Fitting an antibody Fv to a phage head closure protein

The chemical problem at this site is one of mixed character. On the phage head closure protein from Epibacterium ulvae, aromatic and aliphatic side chains lie among arginines and carboxylates, so an antibody has to cover greasy patches without stranding the charges beside them.

The target sequence: MHLIERVEFHSPLEERDRLGGRKPRWNSEFPTRAAFQYLRGGEKVLAGRIAGTQTLIATIRKSDLSDGVENSWMMLDRATGKEYAIRGIEPNRDKPRQYLDILCETVT

The starting Fv: VH: EVQLVQSGAEVKKPGSSVKVSCKASGYSISKLIIHWVRQAPGQSLEWIGYILSEDDLEDYNQKFKNRATLTVDNPTNTAYMELSSLRSEDTAFYYCVNNKKVLYYWGQGTLVTVSS VL: DIQLTQSPSTLSASVGDRVTITCRASESLINPFGRSLTWFQQKPGKAPKLLMYAISNLASGVPSRFSGSGSGTEFTLTISSLQPDDFATYYCQQEWFFRLSFGQGTKVEVK

Predicted complex (target, then binder):
């Protein structure tokens, strides 16, 4: 397994707007390297299906930094600028003590 | 809380190199995001780069990319910033800085003076 | 990379004055890729000290006379009633892709 992709993990931060409403922002938590496994999407019938929507598994090293990742966080692909919502976090099937598998889906 | 202790002041001649050290205590430095920042006397802060050695990650300010080298020595738990081809305008305090979320923990600074 | 410009560069004030420092970013900081604006205080011969984070949150141990506000490209740091300990240089700072940018600083000095 080669962790070649540069990614960043960001946690949500709530800030109030001028009307007292809450608006989310992102805190940069840590950069790391990942291996991407692109998943085959279901058949998409809409030509305007959200541009750049992808589902992938990002495998990253387990560490004190990555052990804090939560489903509310976001992963940023540094090379493409794509933002991914985190849908699931599990120990890697083959090396569960060394790696995490993060199920990611683009949202923009 | 991570404590960062830097090496002492240095006086260097133009054209030479300097290597500033930053020793962490209480935590493995290879797992820390370590930024290097400098400040010429009476001037603003200037970012040099960062290293996160456990993940083989480095990035540099383009201004310093060809002259600065960031490294980590795990046995001594020490980060290093080496700056080559020194000029008088490189005279500055050099800081190592650990970043965690929105918080920043600074070393005490190392004065590097470049003069003939 | 985002450039930060502070104004004024130097500010003369007396104890008890209300002081306002402005930081302008070259691009909007309400971007999901970047951190919110940070403020540091620096006294001569010392490393910068975290003052405020995420635009308006006080760092631990910072007196409530300090406040921060702003959005988009314009941010302010306010000292409601200047104290002797507040004569220092103040820097705004921002992080983008873990690259740091700093304002040029605002020196608050005795009038």

Stronger and weaker binding here reflect how a structure prediction model rates each variant's interface, so structures and outcomes alike are computed, not measured. Numbering is sequential along each chain. Antibody residues carry VH or VL, and unlabelled residues belong to the target. Each round mutates the parent, the best design so far.

At the outset, CDR-H2 lies across P31, T32 and R33, with hydrogen bonds or salt bridges out to R6 and R61. CDR-L3 sets VL F98 against E8 and the stretch from S28 to P31, while CDR-L1 reaches E15, R25, W26, L76 and E83.

Round 1 makes VL S36→Y in CDR-L1, and predicted binding is much weaker. The serine hydrogen-bonds to E15 and R25; with tyrosine, the complex cannot be modelled reliably. The hydroxyl survives, but at the end of a large ring for which there is probably no room. The parent stays.

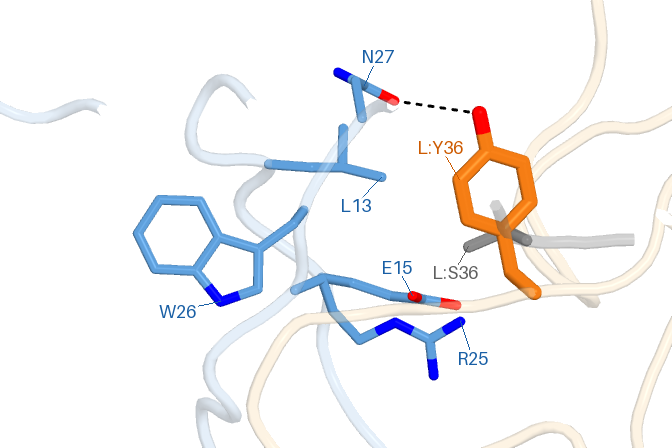
VL S36→Y near L13, E15, R25, W26 and N27, with the old side chain gray, the new one orange and target residues blue. Throughout, dashed lines are the polar contacts of just the one model drawn; the text follows the consensus of the predictions, so the two can differ.

Round 2 pairs VH D55→F in CDR-H2 with VL N31→G in CDR-L1, giving stronger predicted binding. The aspartate has a hydrogen bond to T32 and a salt bridge to R61. The phenylalanine instead nestles among F30, T32, R61, S63 and L65, and the Fv shifts, bringing VH L52 against L65 too. VL N31 only grazes R25, and the glycine makes no lasting contact. Burying a ring in this partly hydrophobic hollow is a plausible source of the gain, though the glycine could contribute by freeing its loop. Both mutations enter the parent.

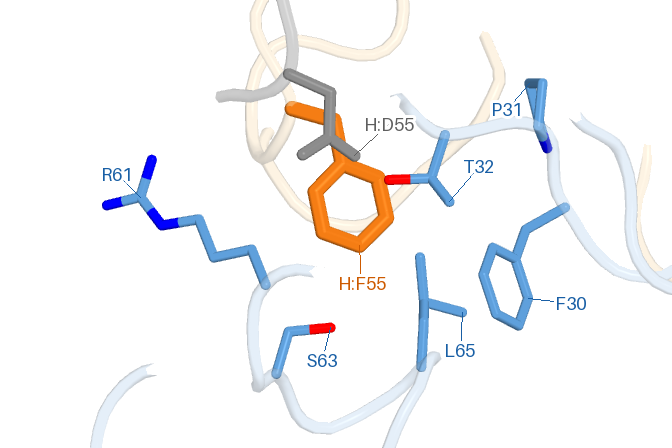
VH D55→F with F30, P31, T32, R61, S63 and L65.

In round 3, VL F97→Y in CDR-L3 leaves predicted binding about the same. The tyrosine still rests against L76 and R78 but gives up the contacts with E8 and D77. The added hydroxyl appears tolerable without being useful, and the parent keeps phenylalanine.

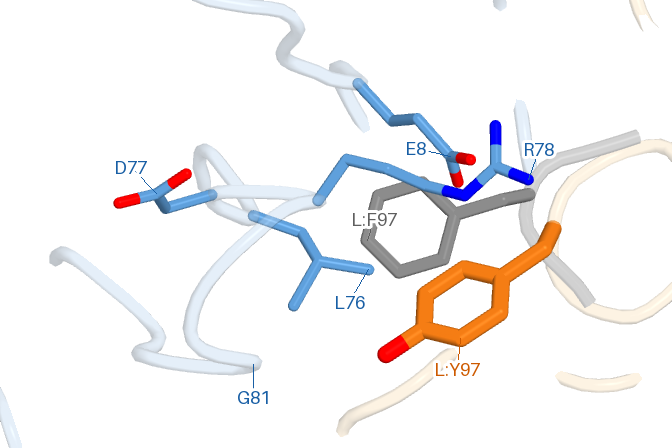
VL F97→Y with E8, L76, D77, R78 and G81.

Round 4 combines VH F55→L and VL F97→P. Predicted binding is far weaker, with no dependable docking to inspect. Leucine may underfill the hollow between F30 and L65, while proline removes the ring lying on L76 and constrains the CDR-L3 backbone. Either could be responsible, and neither is kept.

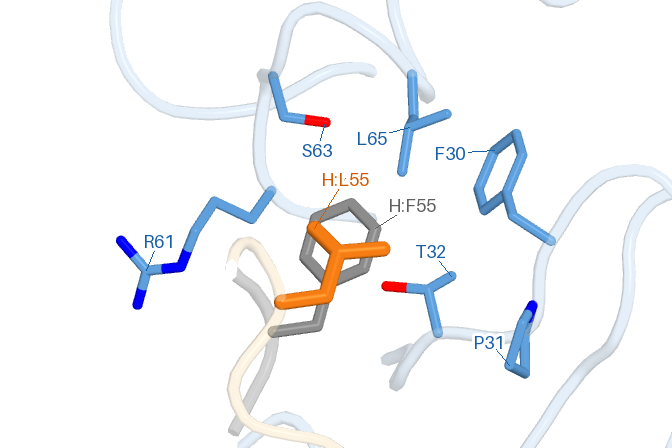
VH F55→L with F30, P31, T32, R61, S63 and L65.

With VL P32→Q in CDR-L1, round 5 gives weaker predicted binding. Both side chains touch E83, but the backbone hydrogen bond to W26 disappears, as do VH contacts with S63, D64 and L65. Proline probably holds the loop in a shape that helps seat the whole Fv, and it stays.

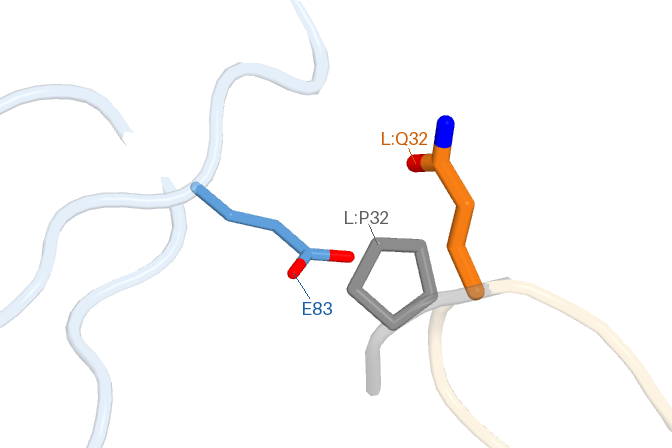
VL P32→Q beside E83.

Round 6 brings VH V102→N in CDR-H3 together with VL F33→V and VL R35→K in CDR-L1, and predicted binding is essentially unchanged. The asparagine only brushes N27, which VH V102 lies against. VL F33 spreads over H10, W26, M74, L76 and E83, whereas its replacement keeps L76 and makes a backbone hydrogen bond to E83. Neither basic residue at VL 35 engages the target consistently. The lost contacts seem cheap, or are offset, and the parent stands.

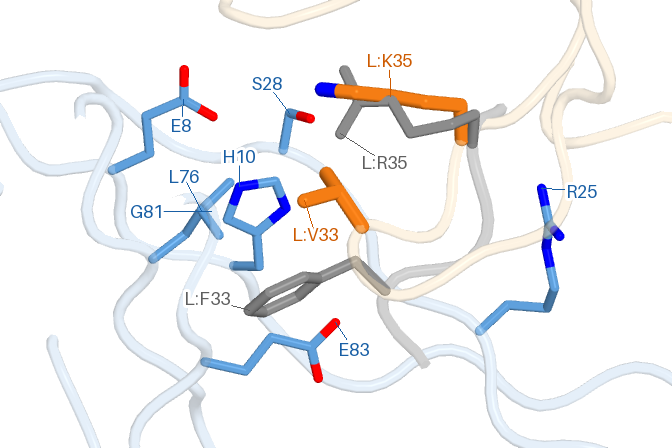
VL F33→V and VL R35→K with E8, H10, R25, S28, L76, G81 and E83, the old binder laid onto the new pose.

Round 7 tests VL F33→V alone, and predicted binding again holds level. Valine touches L76 and E83 while letting go of H10, W26 and M74. For all its reach, the ring apparently offers little that a small hydrophobic group cannot. The mutation is not carried forward.

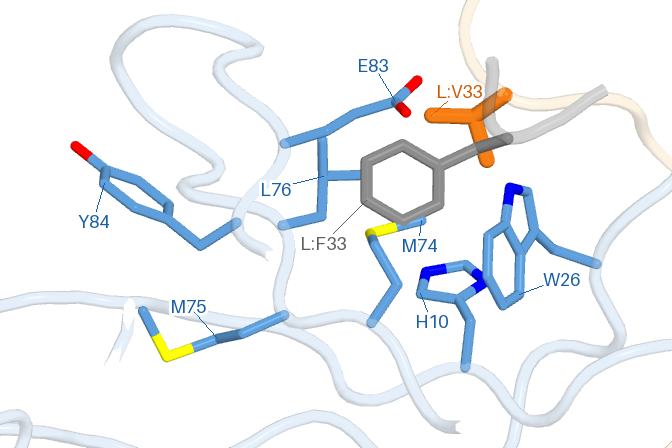
VL F33→V with H10, W26, M74, M75, L76, E83 and Y84.

For round 8, VL F33→L joins VL E95→D in CDR-L3, with little change in predicted binding. Leucine covers M74, L76 and E83. The shorter acid withdraws from an unfavorable approach to E8 but also loses the glutamate's hydrogen bond to S28, effects that may cancel. The parent is retained.

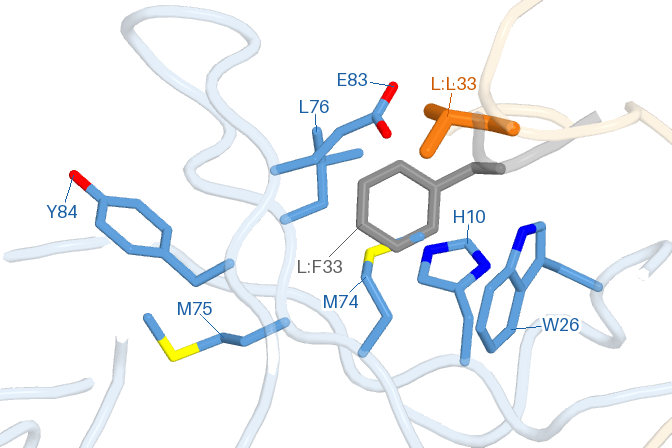
VL F33→L with H10, W26, M74, M75, L76, E83 and Y84.

Round 9 introduces VL S36→I, VL F97→K and VL F98→Y. Predicted binding becomes much weaker, and no trustworthy complex emerges. VL S36 has no persistent contact in this parent, so any harm there is more likely from bulk. The lysine would put a positive charge near R78, and the tyrosine would add a hydroxyl where VL F98 fits against E8, S28, F30 and P31. These suspects cannot be separated, and all are dropped.

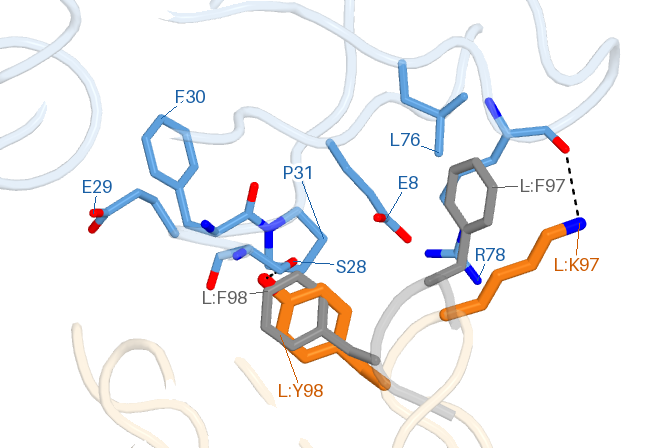
VL F98→Y and VL F97→K with E8, S28, E29, F30, P31, L76 and R78.

Round 10 turns to CDR-L2 with VL S56→D and VL N57→Y, and predicted binding is stronger. Neither original residue has a regular partner on the target. The aspartate now forms salt bridges with R22 and R25, the tyrosine lies against R16, R22 and R25, and VL A54 meets R25 as well. An acid and an aromatic ring both suit arginine, one pairing with its charge and the other offering a flat face. The pair appears to extend the interface onto this basic loop, and both join the parent.

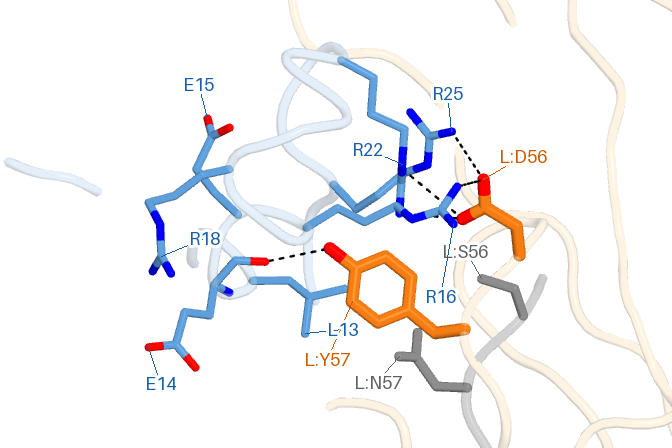
VL N57→Y and VL S56→D with L13, E14, E15, R16, R18, R22 and R25.

In round 11, VL G34→Y in CDR-L1 makes predicted binding stronger. The glycine just grazes E83, and the tyrosine has no consistent target contact. Elsewhere VH E58 gains a backbone hydrogen bond to R6, while VH F55 loses one to R33 and VH K101 loses its salt bridge to E29. The contacts do not explain the gain; perhaps replacing glycine steadies the loop. This variant becomes the parent.

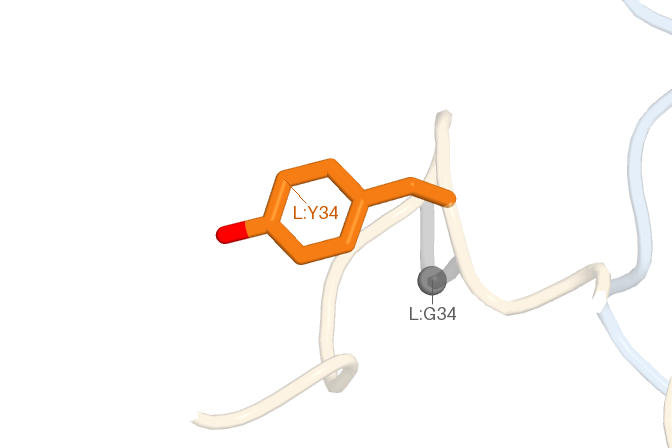
VL G34→Y, with the old binder laid onto the new pose and no target residue close enough to draw.

Round 12 couples VL Y53→F, in the framework, with VL F98→L, and predicted binding comes out far weaker. VL F53 still touches L13 but has no hydroxyl to hydrogen-bond with E15. The leucine reaches E8 and P31 but misses S28 and F30. Both losses are credible causes, and the parent is unchanged.

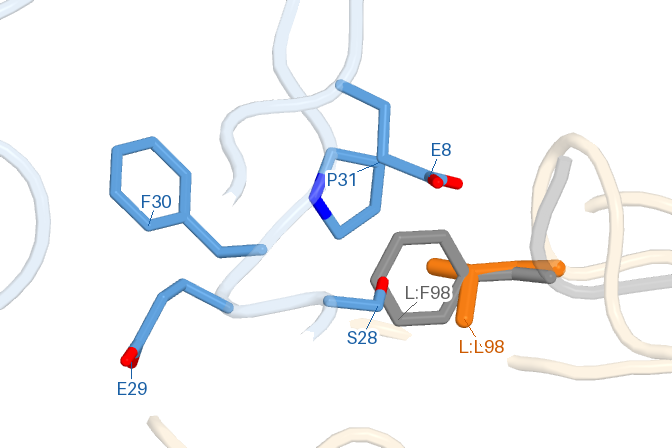
VL F98→L with E8, S28, E29, F30 and P31.

VH D59→R in CDR-H2 and VH V102→L make up round 13, for which predicted binding is much weaker. The aspartate's salt bridge with R78 gives way to an arginine crowded near R6 and R33. The leucine, meanwhile, trades N27 for L13. Charge reversal in so basic a neighborhood is the likelier culprit, though it is not tested alone. Neither mutation is adopted.

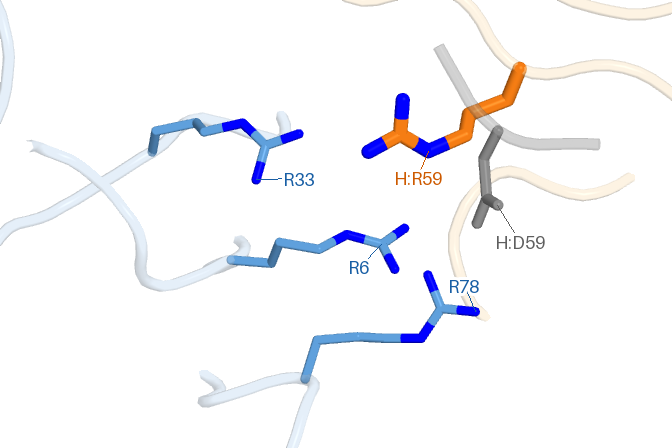
VH D59→R with R6, R33 and R78.

Round 14 tries VH D56→G in CDR-H2, VH K101→M in CDR-H3 and VL F97→R. The result is far weaker predicted binding. Glycine forfeits a salt bridge to R61, while methionine preserves the lysine's contacts with N27 and E29. The new arginine hydrogen-bonds to the backbone of R78, but sits close to its positive charge and abandons E8 and L76. Removing an acid and adding a base probably both work against this arginine-rich face. The parent stays.

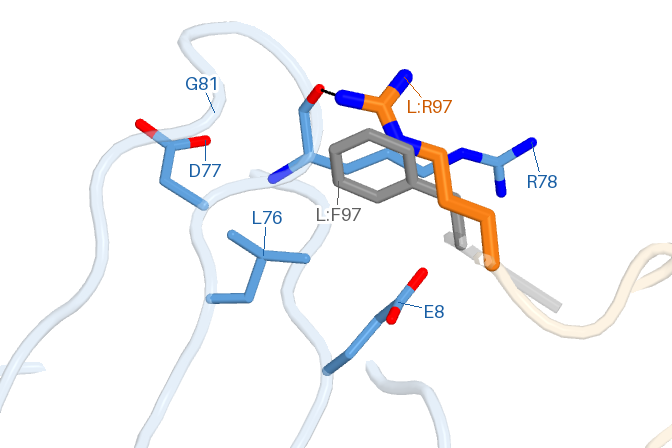
VL F97→R with E8, L76, D77, R78 and G81.

In round 15, VH V102→I, VL P32→T and VL F98→V together leave predicted binding much weaker. The isoleucine only skims L13 and N27, and the threonine touches E83 as the proline does. The clearest loss is at VL 98, where valine reaches P31 but no longer E8, S28 or F30. An underfilled site is a reasonable reading, though losing the proline may add to it. All three are set aside.

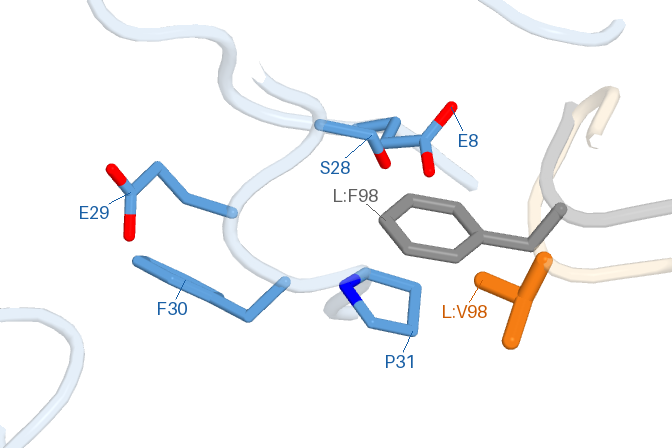
VL F98→V with E8, S28, E29, F30 and P31.

Round 16 makes VH L57→N in CDR-H2 and VL F98→W, and predicted binding is far weaker. The modelled placement is too uncertain to read contacts from. Asparagine would put a polar amide where leucine covers P31, T32 and R33, and tryptophan may be too large for the space VL F98 occupies. The parent keeps both original residues.

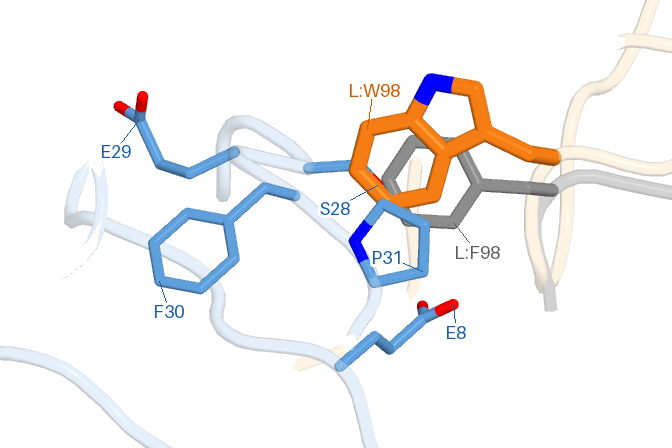
VL F98→W with E8, S28, E29, F30 and P31.

Round 17 combines VH L57→V and VH E58→D in CDR-H2 with VL F33→V, yielding stronger predicted binding. VH V57 holds P31, T32 and R33 and adds R6, while VH D58 preserves the backbone hydrogen bond to R6. VL V33 contacts H10, W26, M74 and L76, where the ring in this parent reaches only M74 and E83. Smaller side chains may let the surfaces settle closer. VL F33→V alone is neutral in an earlier parent, so the credit goes to the set, and all three are carried forward.

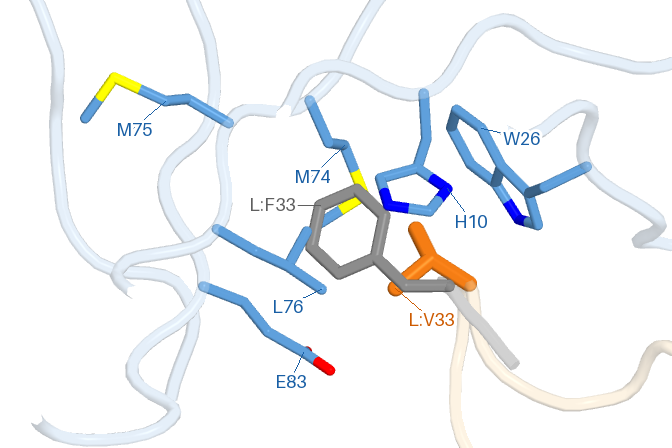
VL F33→V with H10, W26, M74, M75, L76 and E83.

Round 18 revisits VL F97→Y, and predicted binding is about the same. As before, the ring keeps L76 and R78 and loses E8; VL Y57 also drops a hydrogen bond to the E15 backbone. The hydroxyl again seems to buy nothing, and phenylalanine stays.

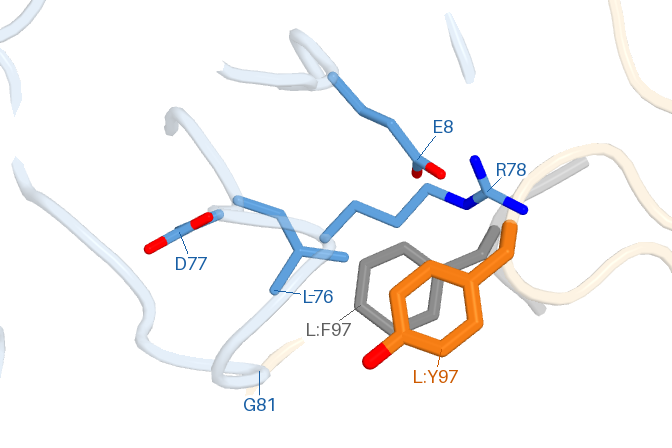
VL F97→Y with E8, L76, D77, R78 and G81.

The best design overall is the round 17 variant, with a confidently modelled interface and far stronger predicted binding than the start. It carries VH D55→F, VH L57→V, VH E58→D, VL N31→G, VL F33→V, VL G34→Y, VL S56→D and VL N57→Y.

Its sequence: VH: EVQLVQSGAEVKKPGSSVKVSCKASGYSISKLIIHWVRQAPGQSLEWIGYILSEFDVDDYNQKFKNRATLTVDNPTNTAYMELSSLRSEDTAFYYCVNNKKVLYYWGQGTLVTVSS VL: DIQLTQSPSTLSASVGDRVTITCRASESLIGPVYRSLTWFQQKPGKAPKLLMYAIDYLASGVPSRFSGSGSGTEFTLTISSLQPDDFATYYCQQEWFFRLSFGQGTKVEVK

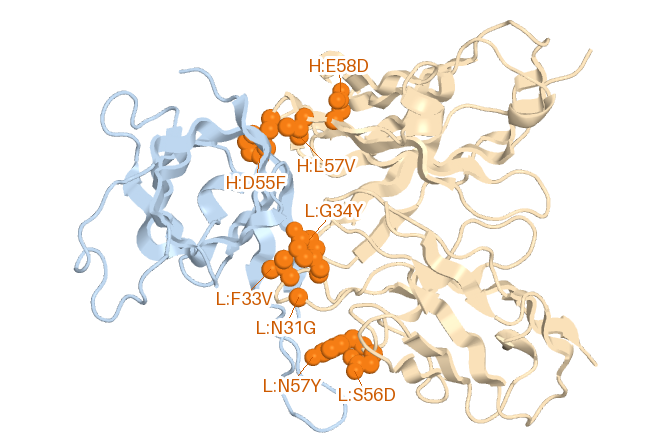
The whole final complex, with the target pale blue, the binder pale orange and side chains that differ from the start as orange spheres.

For this target, the predictions favor a hydrophobic grip around F30 and P31: phenylalanine at VH 55 reaching toward L65, a compact aliphatic residue at VH 57, and phenylalanine at VL 98. Every variant that replaces VL F98 has much weaker predicted binding, although each carries other mutations too. Over L76, VL 97 accepts phenylalanine or tyrosine, and VL 33 needs no more than valine.

Around that core, the predictions favor acids and aromatics facing the basic residues. In the final model VH D59 pairs with R78, VL D56 pairs with K23 and R25, and VL Y57 lies along L13, E15, R16 and D17, with VL Y53 hydrogen-bonding to E15. In CDR-L1 they favor proline at VL 32 and tyrosine at VL 34, probably for loop shape. They argue against bulk at VL 36 and, on the evidence of combined mutations, against positive charge at VH 59 or VL 97 and against giving up the acid at VH 56.